# Editing a minibinder against Streptococcus phosphoglycerate mutase

The target is phosphoglycerate mutase from Streptococcus, and the binder is a helical, 71-residue minibinder. All structures and outcomes here are computed, and no affinity has been measured.

Target sequence: MKFYIIRHAKVNMRWPKKCTSDEFNQACKKYDGADIVAFQGSLELPVSNIYTSELIRTKQTAQQLFPLQSYQIDKRLNEVPLKAAFSSKIKLPLIFWNILGRLQWLFNSSKQEGIKASKERAEKFCDDLIYKGEDAILITHGFFMITLLKELKKRGFIEKDNGFNFDNLQVIEVKKRLLVY

Starting design: MTLEEVVEELLKNMARYYKTGEKPLRELEFLLRELKRLDDDMGDDDDEDEDIAIDKVMALVAAFYRAIKNA

The predicted pose of the binder on its target:
Amino acid sequence: MKFYIIRHAKVNMRWPKKCTSDEFNQACKKYDGADIVAFQGSLELPVSNIYTSELIRTKQTAQQLFPLQSYQIDKRLNEVPLKAAFSSKIKLPLIFWNILGRLQWLFNSSKQEGIKASKERAEKFCDDLIYKGEDAILITHGFFMITLLKELKKRGFIEKDNGFNFDNLQVIEVKKRLLVY
Amino acid sequence: MTLEEVVEELLKNMARYYKTGEKPLRELEFLLRELKRLDDDMGDDDDEDEDIAIDKVMALVAAFYRAIKNA
């Protein structure tokens, strides 16, 4: 059994270099509603089951990469939500808002989804996917992919070569390890 | 270093970069090596949250490094 995990295409949006908490939250909202950057090419993979998140960037990536195939939307593939970790009228560099919000996730101290909730939805999705027993294409998000790949590894799926950083449109292939007795 | 110590050092380097503009490239490279060491020390059969946390922190350090290296 084999899965192809794909990070969505680049989104057509310019982020502010520095922003207040309100500006950061508005940028995150704009990002979630923005179209992907046009790209050329499609993929032919020997798999007909395609899953996306609810976010438009994964759906548009599926439509572009696999234009003749249908896809299923599953919210368990959504990116980990991100908003400003605290209120600030002082402008901070964009990367600080990203790091602070993800540190809140790590320590499970956010009013939003924390690490435990992300692990739970990844576990449930992987268990359901494996129970179906069919190969699949999963179009999801860079930060969530880390948790998803960890849960697949626990279930015996081996990836070829993987860092902790995923480019847009990067395809990660994982397949079940066969035990030889 | 423990994962908590790596997170503390990451936050200190963020604050220093914000205050001074000095790029902490060597410091971030060190943190990436420490995170790789922590990851290598983990067993394959663990379903501990720490394994996931190490990879997530590593992704954050790498993102910060790239953002400031190319600035």

The model cannot place the starting design on the target with any confidence.

## 1. D55Q and M58F

For the D55Q, M58F variant, we'd expect weaker binding than the starting design's. These edits remove a charge and add an aromatic ring in the binder's helix 3. Neither design docks reliably, so contacts cannot explain the difference.

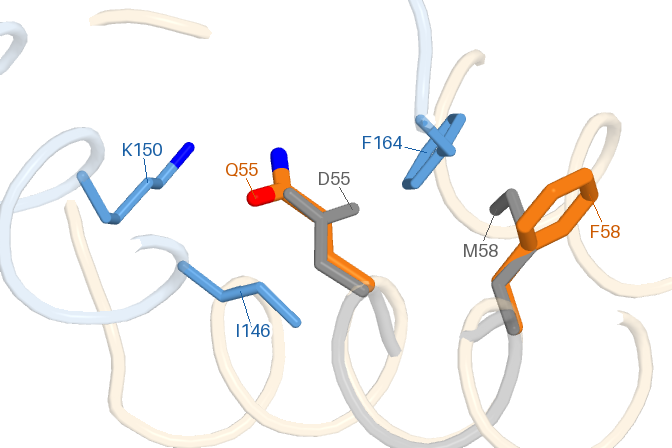
D55Q and M58F near target Ile146, Lys150 and Phe164, with old side chains gray, new ones orange and target residues blue. Here and below, any dashes link polar atoms that lie close in one sampled model; a bond that most other predictions lack is treated as absent in the text.

## 2. L11F and Y18W

Predicted binding after L11F and Y18W is weaker. Both enlarge side chains in helix 1, but the placement stays uncertain and offers no explanation.

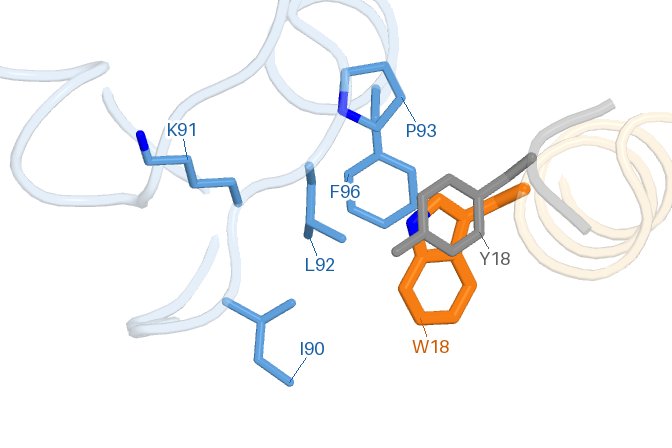
Y18W near target Leu92, Pro93 and Phe96.

## 3. E48A

With E48A in the binder, predicted affinity roughly holds. Helix 3 loses an acid, which tells us little while the pose is unresolved. The starting design stays.

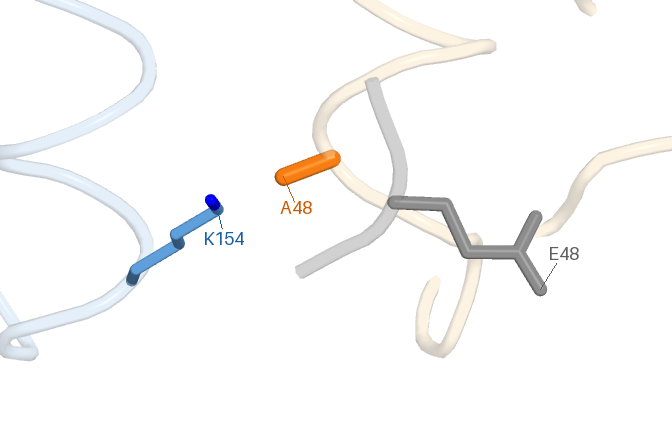
E48A near target Lys154.

## 4. A59W and L60N

Introduced together, A59W and L60N produce a predicted gain in binding, and a credible pose appears. In helix 3, Trp59 lies against target Gly142, Phe143, Ile146 and Phe166, while Asn60 touches target Ile99. A large ring plausibly anchors the helix on this hydrophobic patch, though neither edit is tested alone. Both carry forward.

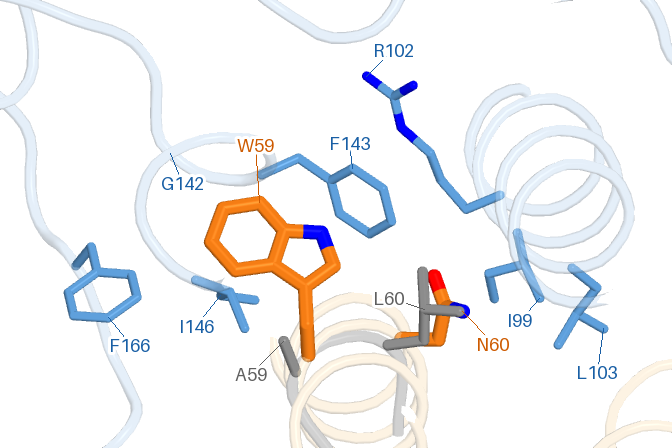
A59W and L60N near target Ile99, Gly142, Phe143, Ile146 and Phe166.

## 5. D51Q

For the D51Q variant, we'd expect far weaker binding than that of the best design so far. Asp51, in helix 3, forms a salt bridge with target Lys150. With neutral glutamine the whole pose becomes uncertain, suggesting that the negative charge helps hold it.

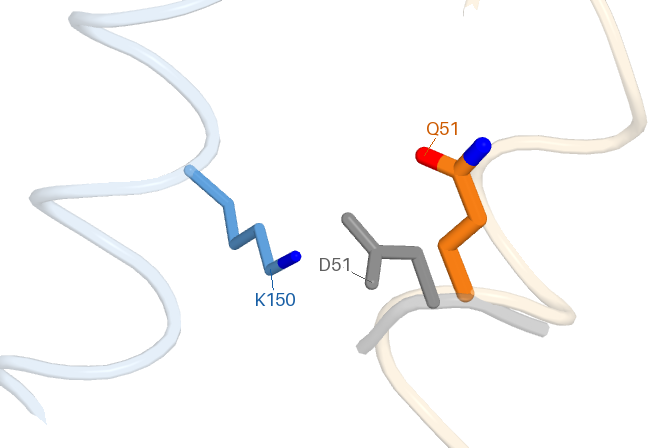
D51Q near target Lys150.

## 6. V7I

Modelled binding after V7I is stronger. Valine and isoleucine both meet target Leu103 from helix 1, while binder Trp59 loses touch with target Phe166. The extra carbon may improve the hydrophobic fit, but the contacts show no clear cause. V7I is kept.

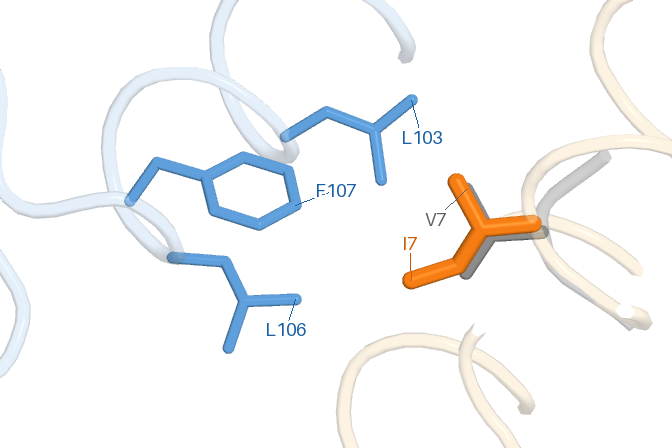
V7I near target Leu103, Leu106 and Phe107.

## 7. K56A

With K56A in the binder, predicted affinity rises sharply. Lys56, in helix 3, lies against target Trp105, Phe143 and Ile146, hydrogen bonding to Thr147 and the Phe143 backbone. Alanine keeps only the Trp105 and Phe143 contacts. Elsewhere, binder Ile52 reaches target Ile115, and binder Ala62 leaves target Phe164.

Burying a long, charged side chain among hydrophobic groups probably costs more than its hydrogen bonds repay. K56A joins the best design so far.

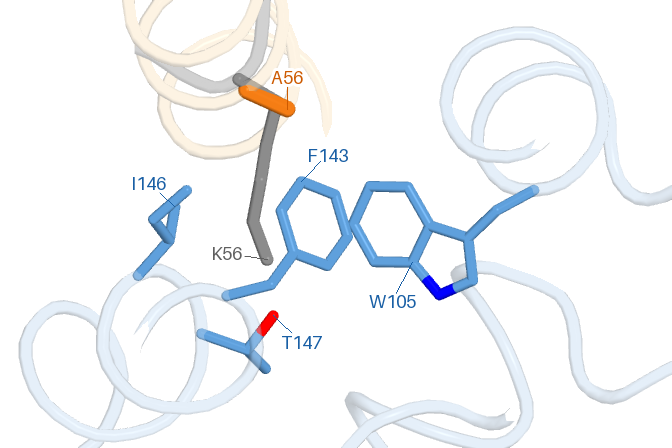
K56A near target Trp105, Phe143, Ile146 and Thr147.

## 8. Y17W and D41E

Introduced together, Y17W and D41E produce no net change in predicted binding. In helix 1, Trp17 keeps tyrosine's contact with target Phe96 and adds Pro93, but binder Phe64 loses Phe96, perhaps offsetting this. Neither acid at position 41, in helix 2, touches the target steadily. Neither edit is kept.

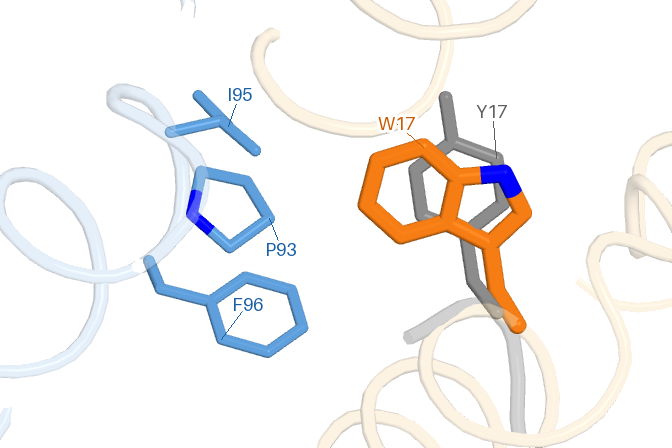
Y17W near target Pro93, Ile95 and Phe96.

## 9. E48A and M58R

For the E48A, M58R variant, we'd expect binding far below that of the best design so far. In helix 3, Glu48 forms salt bridges with target Lys119 and Lys154, although it also sits near the like charges of Glu123 and Glu151. Met58 rests against target Phe164.

Neither replacement holds a steady contact, the pose shifts, and binder Met14 leaves target Leu100. This variant cannot separate the two edits' effects.

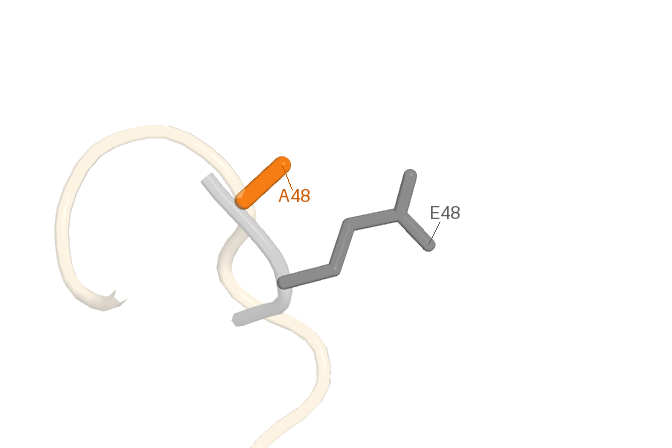
E48A with the old binder laid onto the new pose, and no target residue close enough to draw.

## 10. I52V and F64Y

Predicted binding after I52V and F64Y, both in helix 3, is much weaker. Shortening Ile52 to valine keeps target Lys150 but loses Ile115. Tyr64 meets the same target residues as phenylalanine, Ile95, Phe96 and Ile99, but brings a hydroxyl to that oily surface. Either change could be costly.

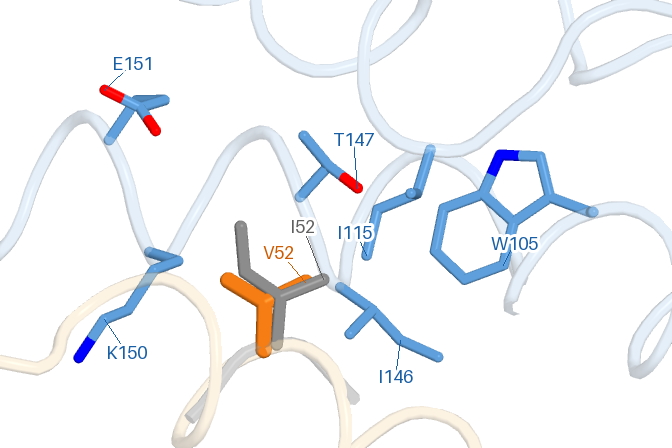
I52V near target Ile115 and Lys150.

## 11. I7W and I52H

With I7W and I52H in the binder, predicted affinity falls steeply. In helix 1, Trp7 trades target Leu103 for Phe107. In helix 3, His52 keeps target Ile115 and Lys150, adds Trp105 and hydrogen bonds to Thr147, while binder Ala56 loses target Phe143. The rings may disturb a close fit despite their new contacts, though the loss cannot be assigned to either.

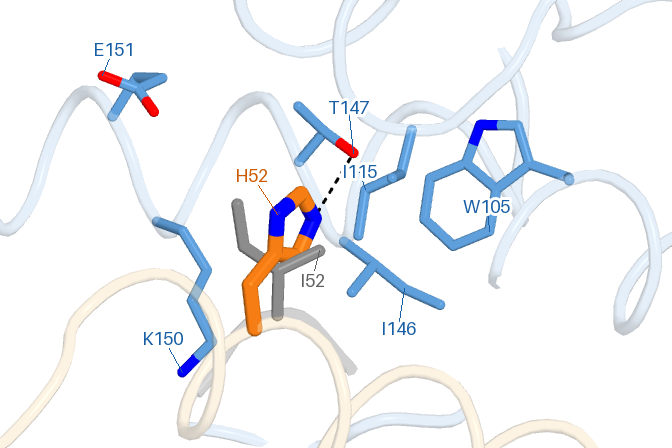
I52H near target Trp105, Ile115, Thr147 and Lys150.

## 12. D55S and W59F

Introduced into helix 3, D55S and W59F produce no net change in modelled binding. Ser55 replaces aspartate's salt bridge to target Lys150 with a hydrogen bond and loses Phe164. Phe59 keeps target Phe143 and Ile146 but misses Phe166, which Trp59 again reaches in the best design so far. A smaller aromatic seems adequate in this pairing, but neither edit is adopted.

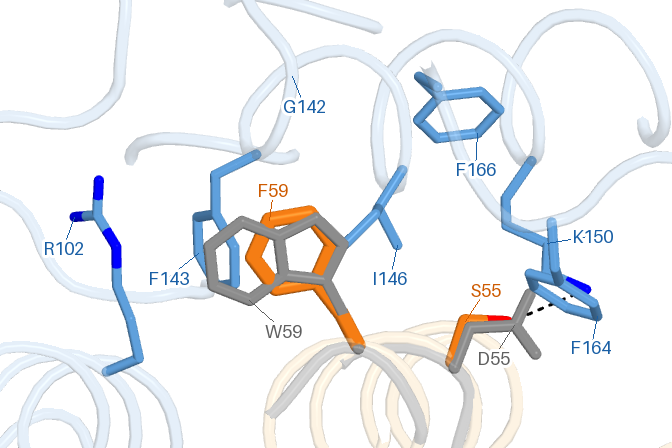
D55S and W59F near target Phe143, Ile146, Lys150, Phe164 and Phe166.

## 13. D49E

For the D49E variant, we'd expect binding on par with the best design so far. The longer acid in helix 3 moves its salt bridge from target Lys119 to Lys116 and also touches Ile115. This looks like an even exchange, and Asp49 stays.

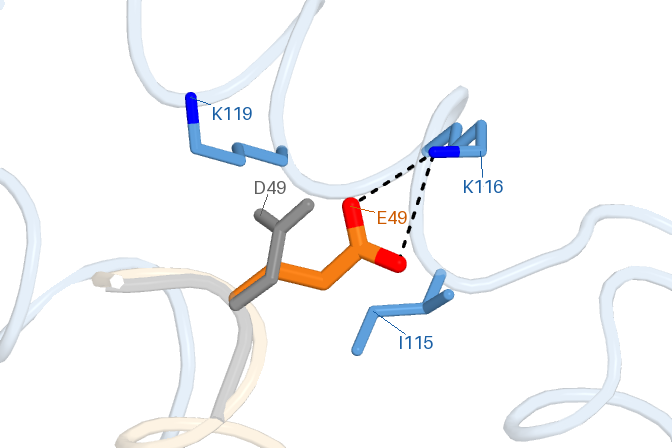
D49E near target Ile115, Lys116 and Lys119.

## 14. M58R

Computed binding after M58R is far weaker. Like methionine, the arginine in helix 3 touches target Phe164, but the pose shifts. A positive charge probably suits this hydrophobic contact poorly. This edit alone could account for the loss in variant 9.

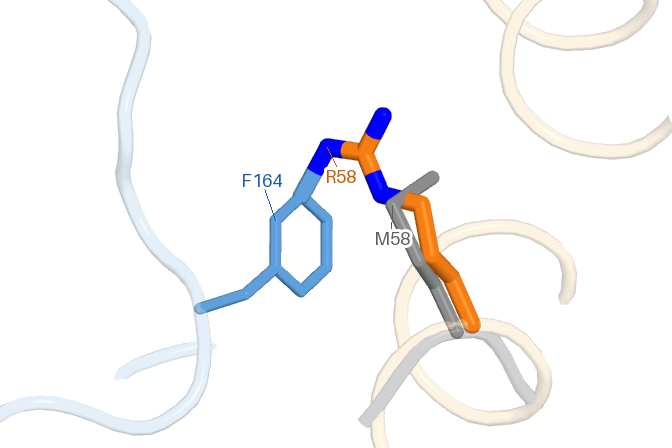
M58R near target Phe164.

## 15. D45G

With D45G in the binder, predicted affinity holds about level. Neither residue makes lasting contact with the target from this loop, which likely explains the indifference. Asp45 stays.

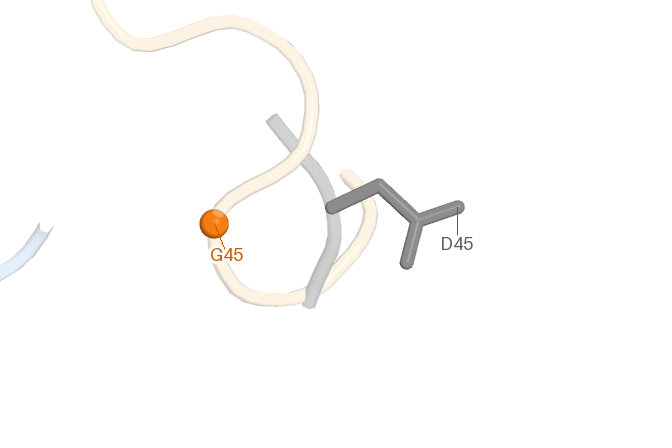
D45G with the old binder laid onto the new pose, and no target residue near enough to show.

## 16. D51E

Introduced into helix 3, D51E produces essentially no change in predicted binding and is not kept. Glutamate still lies against target Lys150, though without aspartate's salt bridge. Set beside D51Q, made in an earlier design, this suggests that a nearby negative charge matters more than exact pairing.

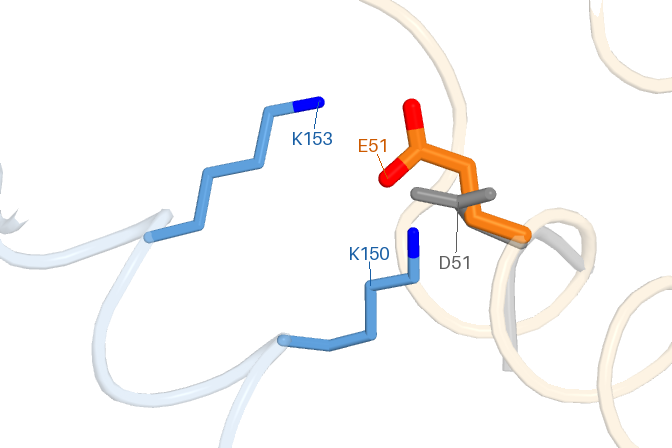
D51E near target Lys150 and Lys153.

## 17. E48W

For the E48W variant, we'd expect binding similar to that of the best design so far. Tryptophan gives up this helix 3 position's salt bridges to target Lys119 and Lys154 and lies along Lys153 and Lys154. Contact with the lysines' carbon chains, plus relief from target Glu123 and Glu151, may compensate. Glu48 stays.

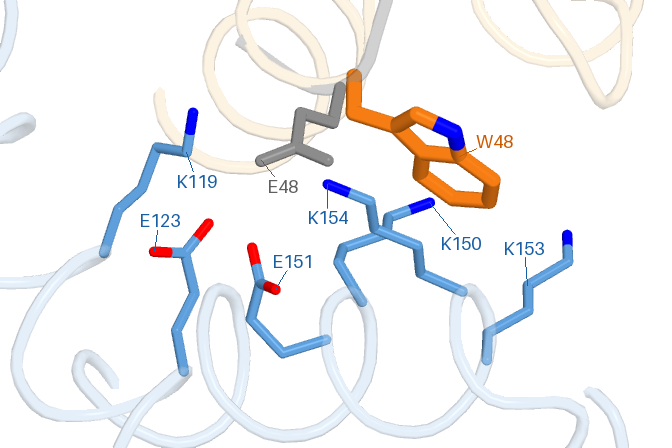
E48W near target Lys119, Glu123, Glu151, Lys153 and Lys154.

## 18. N60M and A67F

Predicted binding after N60M and A67F is about the same. In helix 3, Met60 keeps target Ile99 and adds Arg102 and Leu103, while Phe67 keeps target Ile95 and adds Pro93. Binder Trp59 also reaches target Arg102. The contacts do not explain why this broader interface brings no gain, and neither edit is kept.

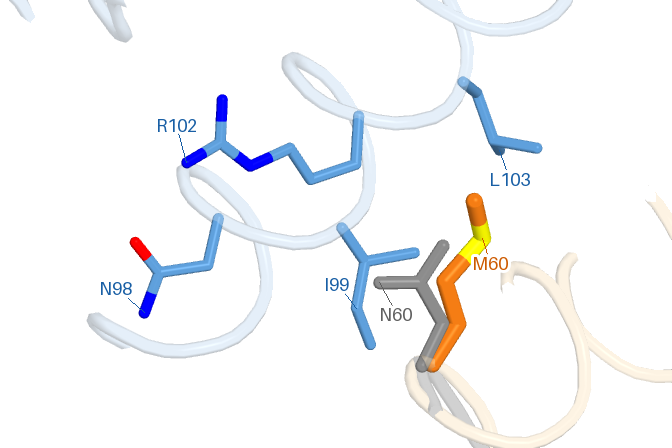
N60M near target Ile99, Arg102 and Leu103.

## The best design and what the target favors

The best design overall comes from variant 7 and carries V7I, K56A, A59W and L60N. Its interface is modelled with confidence, and its predicted binding is far stronger than the starting design's.

Final design: MTLEEVIEELLKNMARYYKTGEKPLRELEFLLRELKRLDDDMGDDDDEDEDIAIDAVMWNVAAFYRAIKNA

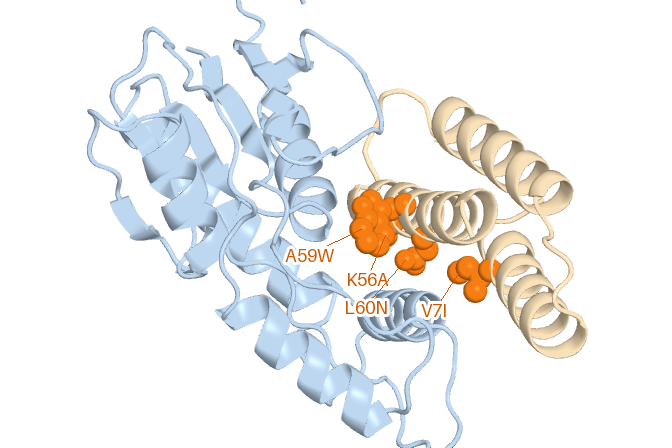
The final complex, with the target pale blue, the binder pale orange and side chains that differ from the start as orange spheres.

The predictions favor a hydrophobic face built from binder helices 1 and 3. Helix 3 does well with a small Ala56 against target Trp105 and Phe143, uncharged Met58 against Phe164, and an aromatic at 59 against Phe143 and Ile146. In helix 1, isoleucine beats valine at 7, beside target Leu103. Binder Leu11, Met14, Tyr17, Tyr18 and Phe64 cover more of the target between Leu92 and Leu103.

Beside this face, the predictions favor acids near the target's lysines, most clearly at binder position 51, opposite Lys150. Positions 48, 49 and 55 also form salt bridges but tolerate some substitution.

They disfavor lysine at 56, arginine at 58 and glutamine at 51. Binder Ile52 and Phe64 are safest left alone and bulk at 7 avoided, though that evidence comes only from paired edits. Extra contacts or hydrogen bonds do not by themselves improve predicted binding.